Variants of a nanobody against a DUF3806 domain-containing protein

The target is a bacterial DUF3806 domain-containing protein, and the sequence used may be a single domain of it: MKTQVRFRSKKFPPYESEEEQLNPGIWGKRLAEYLATRLAEKGIETGEINAEDWGWFLPIKTTGPAIALCCGHQDGEDDEFLCFSEPSTPVVRKLFNKVDLTPQLSRLLGAIEQILASDPDVREVVWEEPR
The binder is a nanobody, numbered sequentially along the chain shown rather than by an antibody scheme, and this sequence was the first baseline: QVQLQESGGGLVQAGGSLRLSCAASGYTSTILKNGWYRQAPGKEREFVAAIYVFRGTNYADSVKGRFTISRDNAKNTVYLQMNSLKPEDTAVYYCAAKVFSGNKDDYWGQGTQVTVSS

Everything below, structures and outcomes alike, was computed by a model that scores interfaces, not measured, and whether any of these designs really binds is unknown.

The first variant changed tyrosine 27 to glutamine and lysine 33 to leucine, both in the first binding loop, CDR1. It was predicted to bind far worse, so the baseline stood. In the baseline, the binder's Lys33 formed a salt bridge with the target's Asp53, while Tyr27 only brushed the target's Arg131. Leucine has no charge, so losing the salt bridge probably hurt, though the two substitutions were not separated.

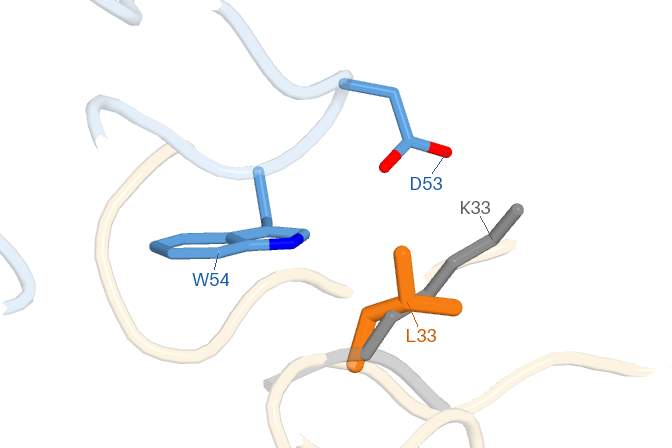
Lysine 33 to leucine near the target's Asp53 and Trp54, with the old side chain in gray, the new one in orange and the target's residues in blue. Throughout, dashed lines are the polar contacts of just the one model drawn; some don't hold up in repeat predictions, and the text doesn't count them.

The next variant changed tyrosine 27 to phenylalanine and serine 29 to leucine, again in CDR1. The model expected plainly worse binding, and the baseline was kept. Neither original residue did much: Tyr27 grazed the target's Arg131, and Ser29 lightly met its Glu86 and Ser88. Leucine offers nothing polar to those two target residues, which may have counted against it, but such slight contacts do not fully explain the drop.

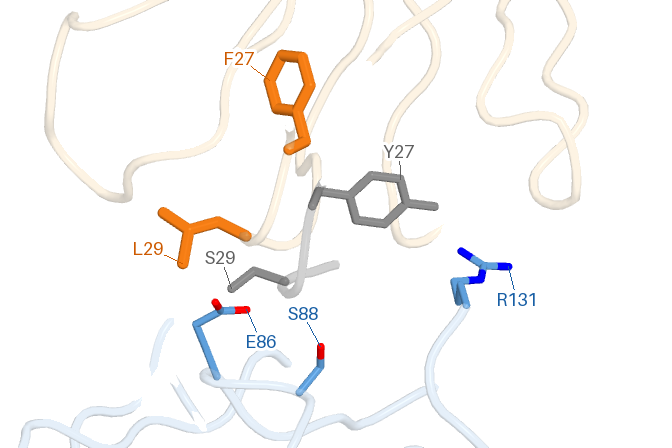
Tyrosine 27 to phenylalanine and serine 29 to leucine, near the target's Glu86, Ser88 and Arg131.

Phenylalanine 54 to arginine came next, a single substitution in the second loop, CDR2. It was predicted to impair binding severely, and the baseline did not change. Phe54 lay against the target's Trp54, Gly55, Cys71, Gly72, Leu82 and Phe84, and its backbone hydrogen-bonded to the backbone of Asp75. A charged arginine is a poor replacement for an aromatic ring in such largely nonpolar surroundings, which is the likely reason.

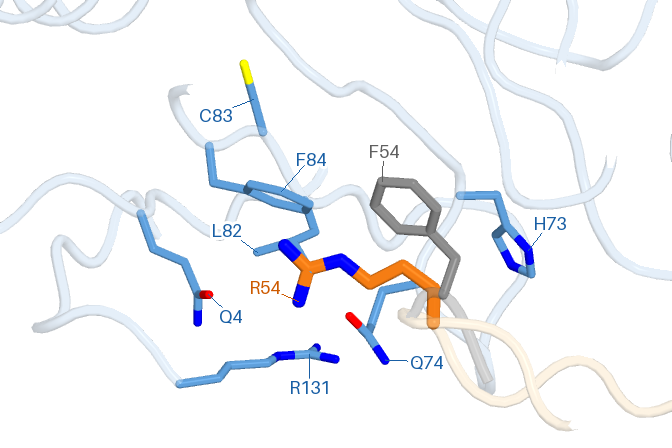
Phenylalanine 54 to arginine, with the target's His73, Gln74, Leu82, Phe84 and Arg131 among the residues drawn.

Another single substitution changed leucine 32 to glycine in CDR1. By the model, this variant was much less likely to bind, so the baseline remained. Leu32 had rested on two aromatic residues of the target, Trp54 and Phe84. Glycine has no side chain to fill that space, and the lost nonpolar contact probably accounts for the result.

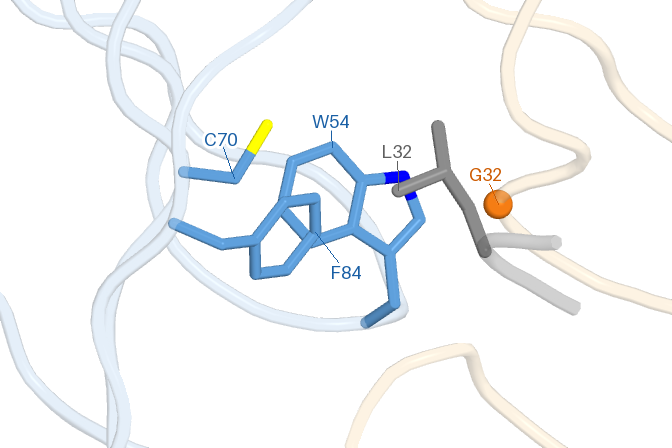
Leucine 32 to glycine, near the target's Trp54, Cys70 and Phe84.

The following variant paired threonine 30 to isoleucine, in CDR1, with phenylalanine 54 to glutamate, in CDR2. Binding was predicted to be far worse, and the baseline held. Thr30 touched the target's Phe84 and used its backbone to hydrogen-bond to Ser88, while Phe54 filled the nonpolar site described above. Glutamate's negative charge seems ill suited to that site, but the pair does not show how much isoleucine contributed.

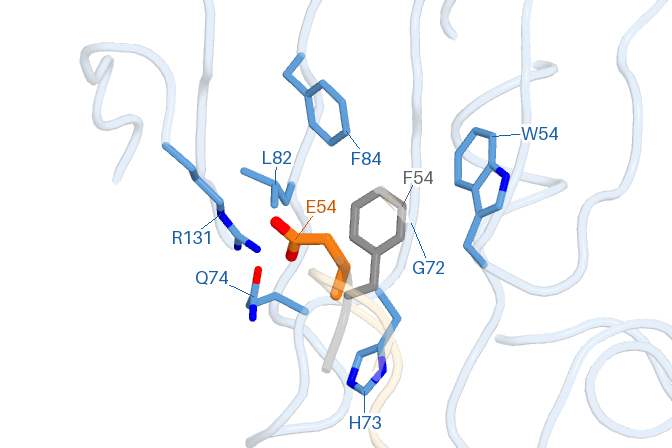
Phenylalanine 54 to glutamate, with the target's Trp54, Gly72, Gln74, Leu82 and Phe84 among the residues drawn.

Threonine 30 to phenylalanine was then combined with serine 101 to lysine, the latter in the third loop, CDR3. The model ranked the pair far below the baseline, which was retained. Ser101 had hydrogen-bonded to the target's Glu52 and sat against its Phe57. Both new side chains are much larger than the old ones, so crowding is a plausible cause. The model gave no dependable placement to confirm it.

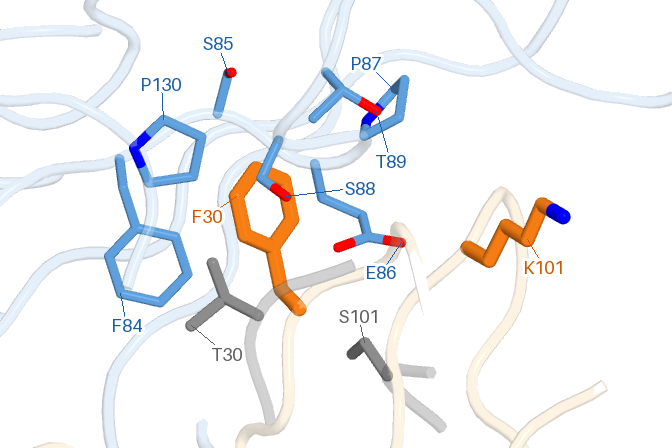
Threonine 30 to phenylalanine and serine 101 to lysine, with the target's Phe84, Glu86, Ser88 and Thr89 among the residues drawn.

Tyrosine 52 to lysine was tried alone in CDR2. It was predicted to bind worse, by a plain margin, and the baseline stayed. Tyr52 had hydrogen-bonded to the target's Asn23 and lain against Asn23, Ile26, Asp53 and Trp54. Lysine could in principle attract Asp53, but it lacks an aromatic ring, and that loss probably mattered more.

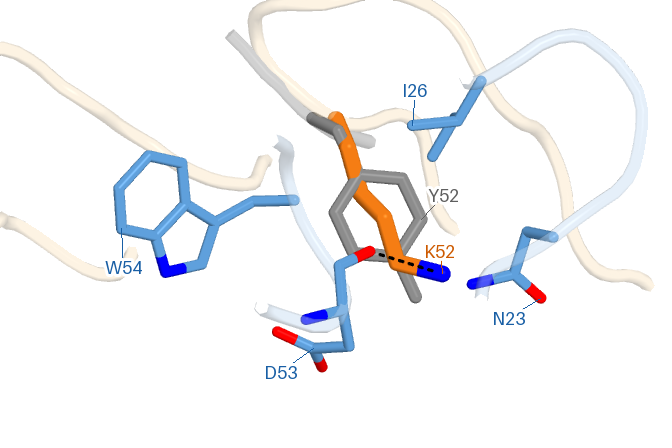
Tyrosine 52 to lysine, near the target's Asn23, Ile26, Asp53 and Trp54.

Two CDR1 substitutions followed together, threonine 28 to lysine and leucine 32 to tyrosine. The variant was predicted to impair binding greatly, leaving the baseline in place. The backbone of Thr28 had hydrogen-bonded to the target's Ser88 and Thr89, and Leu32 had met Trp54 and Phe84. Tyrosine is bulkier than leucine and carries a polar hydroxyl, so it may have fitted poorly, though lysine 28 could share the blame.

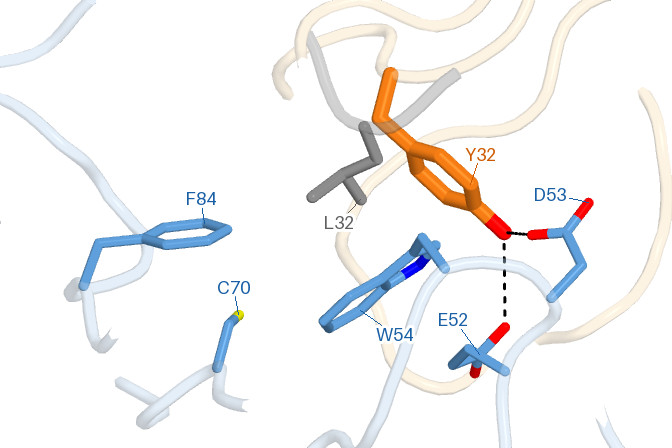
Leucine 32 to tyrosine, near the target's Glu52, Asp53, Trp54, Cys70 and Phe84.

The next pair was leucine 32 to phenylalanine and serine 101 to phenylalanine. Much worse binding was predicted, and the baseline carried on. Leu32 kept its place against the target's Trp54 and Phe84, and Ser101 its contacts with Glu52 and Phe57, only in the baseline; no trustworthy pose emerged for the variant. Added bulk at both positions is the simplest explanation, but neither was tested alone here.

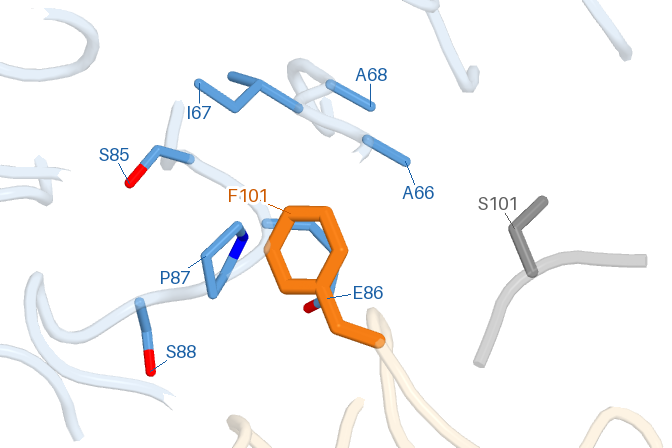
Serine 101 to phenylalanine, with the target's Ala66, Ile67, Glu86 and Pro87 among the residues drawn.

Serine 29 to arginine, in CDR1, was then joined to tyrosine 52 to leucine, in CDR2. The model judged this variant less likely to bind, and the baseline was unchanged. Ser29 had only light contact with the target's Glu86 and Ser88, whereas Tyr52 had its hydrogen bond to Asn23 and a broad contact area. Leucine is nonpolar and cannot make that hydrogen bond, a likely part of the loss.

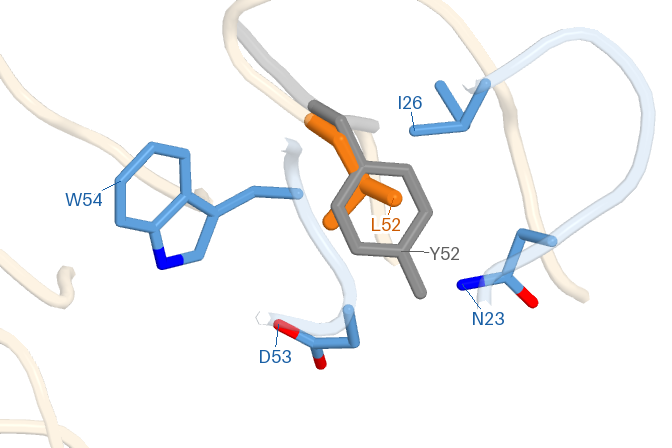
Tyrosine 52 to leucine, near the target's Asn23, Ile26, Asp53 and Trp54.

Arginine 55 to glycine was a single substitution in CDR2. It was predicted to improve binding plainly, and this variant became the new baseline. Arg55 had lain against the target's Asp75; Gly55 made only a faint contact there. Elsewhere, the binder's Lys33 now also rested on Asp53, and the backbone of Ser101 hydrogen-bonded to Glu86. Giving up an oppositely charged neighbor looks like a cost, so perhaps removing the bulk let the other loops settle better.

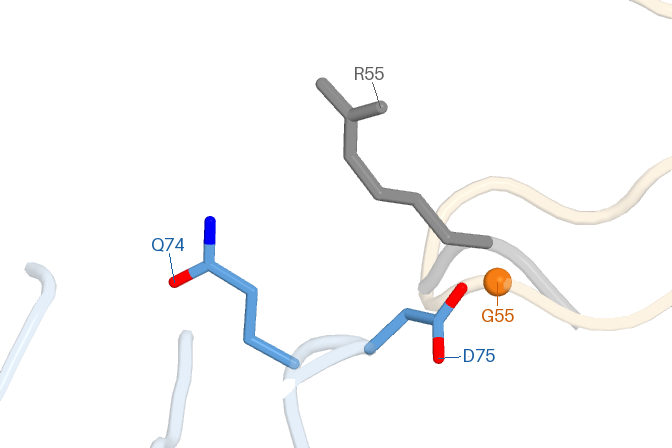
Arginine 55 to glycine, near the target's Gln74 and Asp75.

On that baseline, serine 29 to glutamine was combined with serine 101 to alanine. The pair was predicted to bind far better and became the baseline in turn. Gln29 rested on the target's Pro87 and hydrogen-bonded to Ser88 and Thr89, where Ser29 had made only light contacts. Ala101 kept the contact with Phe57 and the backbone hydrogen bond to Glu86, and added contact with Trp54. Glutamine's longer polar side chain probably helped, but the gain belongs to the pair.

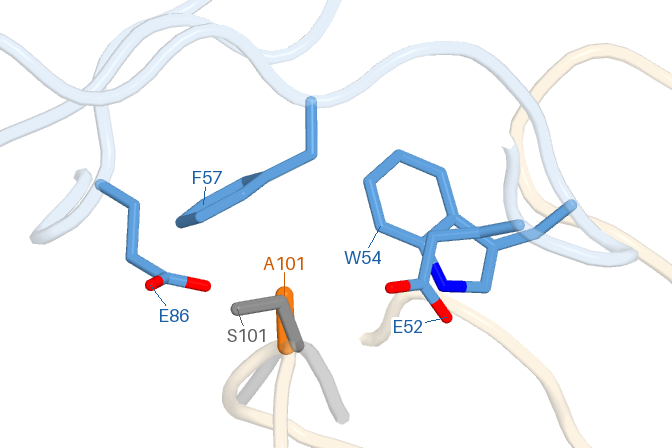
Serine 101 to alanine, near the target's Glu52, Trp54, Phe57 and Glu86.

Leucine 32 to isoleucine was next, together with alanine 101 back to serine. The model predicted far worse binding, and the baseline stood. Ile32 still touched the target's Trp54 and Phe84. Ser101 lost its contact with Trp54, kept the one with Phe57, and added a side-chain hydrogen bond to Glu86. These modest changes do not explain so large a drop.

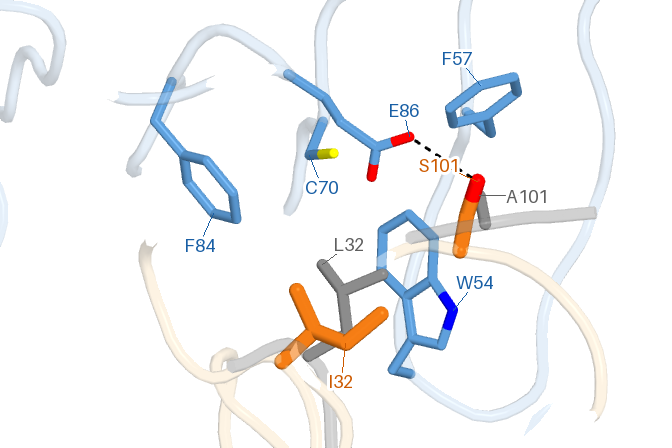
Leucine 32 to isoleucine and alanine 101 to serine, near the target's Trp54, Phe57, Cys70, Phe84 and Glu86.

Glycine 56 to alanine, in CDR2, was paired with valine 99 to leucine, in CDR3. Binding was predicted to be plainly better, and the variant became the baseline. Ala56 met the target's Ile26, which Gly56 had not steadily touched; Leu99, like Val99, only skimmed Glu86. The backbone of Gly102 gained a hydrogen bond to Glu52, while Tyr52 lost its packing against Asn23 and Phe100 its contact with Glu86. The small nonpolar contact at Ile26 may have helped, though the pair was not split.

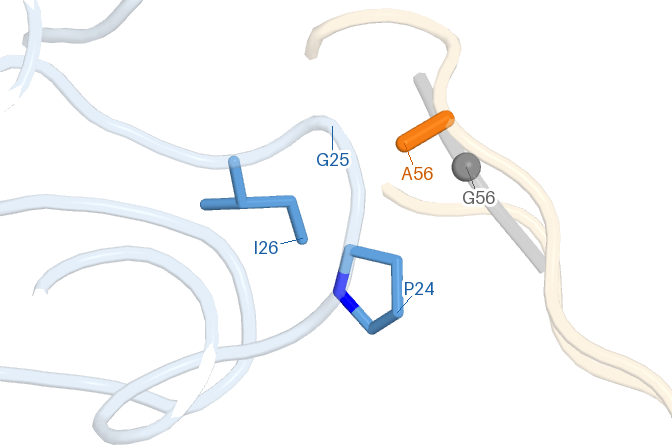
Glycine 56 to alanine, near the target's Pro24, Gly25 and Ile26.

Phenylalanine 54 to tyrosine and leucine 99 to asparagine were tried together. This variant was predicted to bind far worse, and the baseline remained. Phe54 still filled its nonpolar site on the target, and Leu99 made only slight contact with Glu86. Tyrosine keeps the ring but adds a hydroxyl, which may be unwelcome among nonpolar neighbors; asparagine's share is unknown.

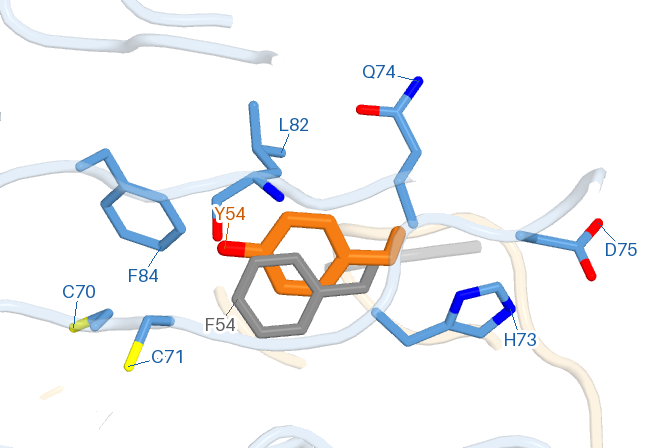
Phenylalanine 54 to tyrosine, with the target's Cys71, Asp75, Leu82 and Phe84 among the residues drawn.

Two CDR3 positions then changed at once, lysine 98 to tryptophan and alanine 101 to tryptophan. Binding was predicted to suffer badly, and the baseline was kept. Lys98 had been resting on the target's Trp54, and Ala101 on Phe57, with its backbone hydrogen-bonded to Glu86. Two very large side chains probably could not be accommodated without disturbing the loop.

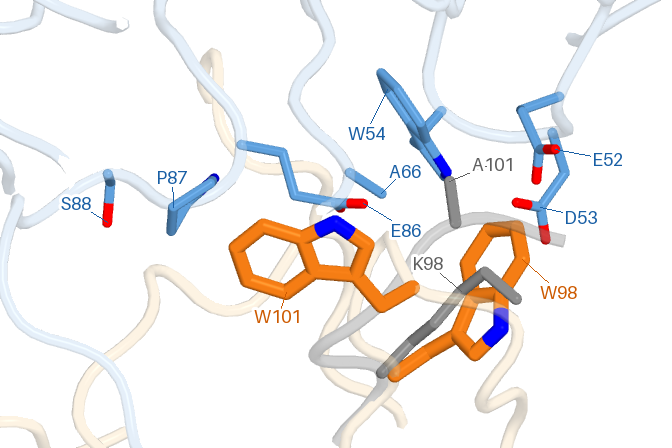
Lysine 98 to tryptophan and alanine 101 to tryptophan, with the target's Asp53, Trp54, Glu86 and Pro87 among the residues drawn.

Leucine 32 to isoleucine returned, now with tyrosine 52 to tryptophan. The model considered the variant much less likely to bind, so the baseline did not move. Tyr52 had been hydrogen-bonded to the target's Asn23 and in contact with Ile26, Asp53 and Trp54. Tryptophan is aromatic but larger and lacks tyrosine's hydroxyl, so it may not replace those contacts.

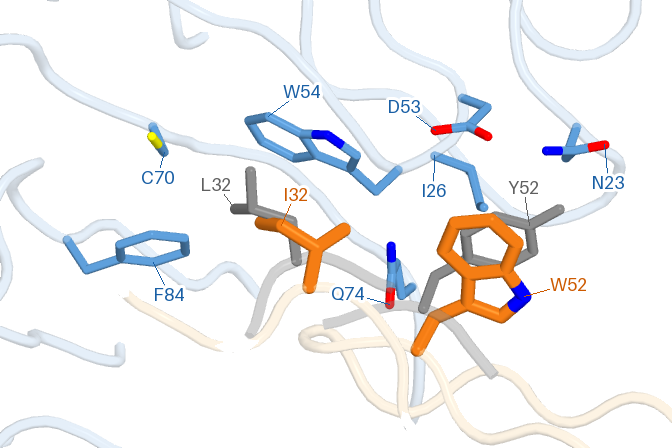
Leucine 32 to isoleucine and tyrosine 52 to tryptophan, with the target's Asn23, Asp53, Trp54 and Phe84 among the residues drawn.

Valine 53 to tyrosine was combined with phenylalanine 54 to threonine, both in CDR2. Far worse binding was predicted, and the baseline was retained. Val53 had sat against the target's Trp54 and Phe84, beside the larger site held by Phe54. Threonine is smaller and more polar than phenylalanine and would probably leave that site poorly filled, but tyrosine 53 may also have contributed.

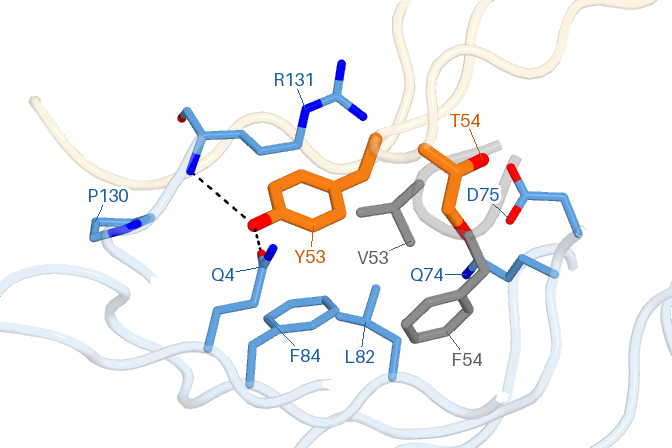
Valine 53 to tyrosine and phenylalanine 54 to threonine, with the target's Gln74, Asp75, Leu82 and Phe84 among the residues drawn.

The overall best was therefore the baseline carrying arginine 55 to glycine, serine 29 to glutamine, serine 101 to alanine, glycine 56 to alanine and valine 99 to leucine, predicted to bind far better than the starting design: QVQLQESGGGLVQAGGSLRLSCAASGYTQTILKNGWYRQAPGKEREFVAAIYVFGATNYADSVKGRFTISRDNAKNTVYLQMNSLKPEDTAVYYCAAKLFAGNKDDYWGQGTQVTVSS

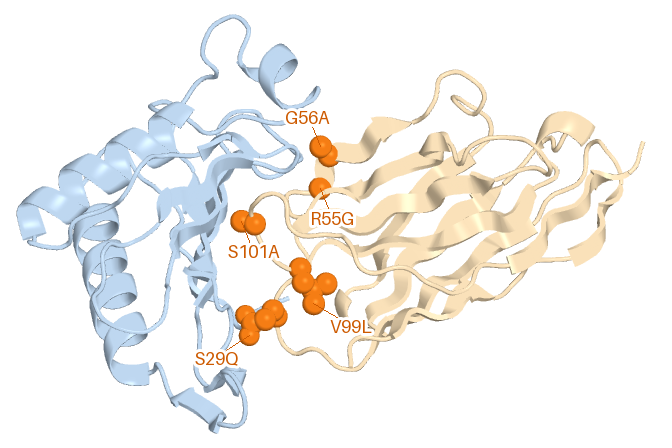
The whole final complex, with the target in pale blue, the binder in pale orange and the side chains that differ from the start as orange spheres.

The predictions favor a binder that fills the nonpolar surface around the target's Trp54, Leu82 and Phe84. Position 54 carries much of this and wants phenylalanine: arginine failed there alone, and glutamate, tyrosine and threonine failed in pairs. Position 32 wants leucine. Glycine alone was far worse, and every pair containing tyrosine, phenylalanine or isoleucine was too. Position 52 favors tyrosine, an aromatic side chain that can also hydrogen-bond to the target's Asn23; lysine alone was worse, as were pairs containing leucine or tryptophan.

Around these, the evidence is softer. Lys33 suits the acidic Asp53, and its one replacement, in a pair, did badly. Position 29 seems to want a neutral, polar side chain long enough to reach the target's Ser88 and Thr89, as glutamine does. Position 101 appears to want something small: alanine came with a gain, while pairs with lysine, phenylalanine or tryptophan there fared much worse. Glycine at 55 was favored on its own, and alanine at 56 as part of a pair. What the predictions advise against is charge or added polarity at position 54, and bulk at position 101.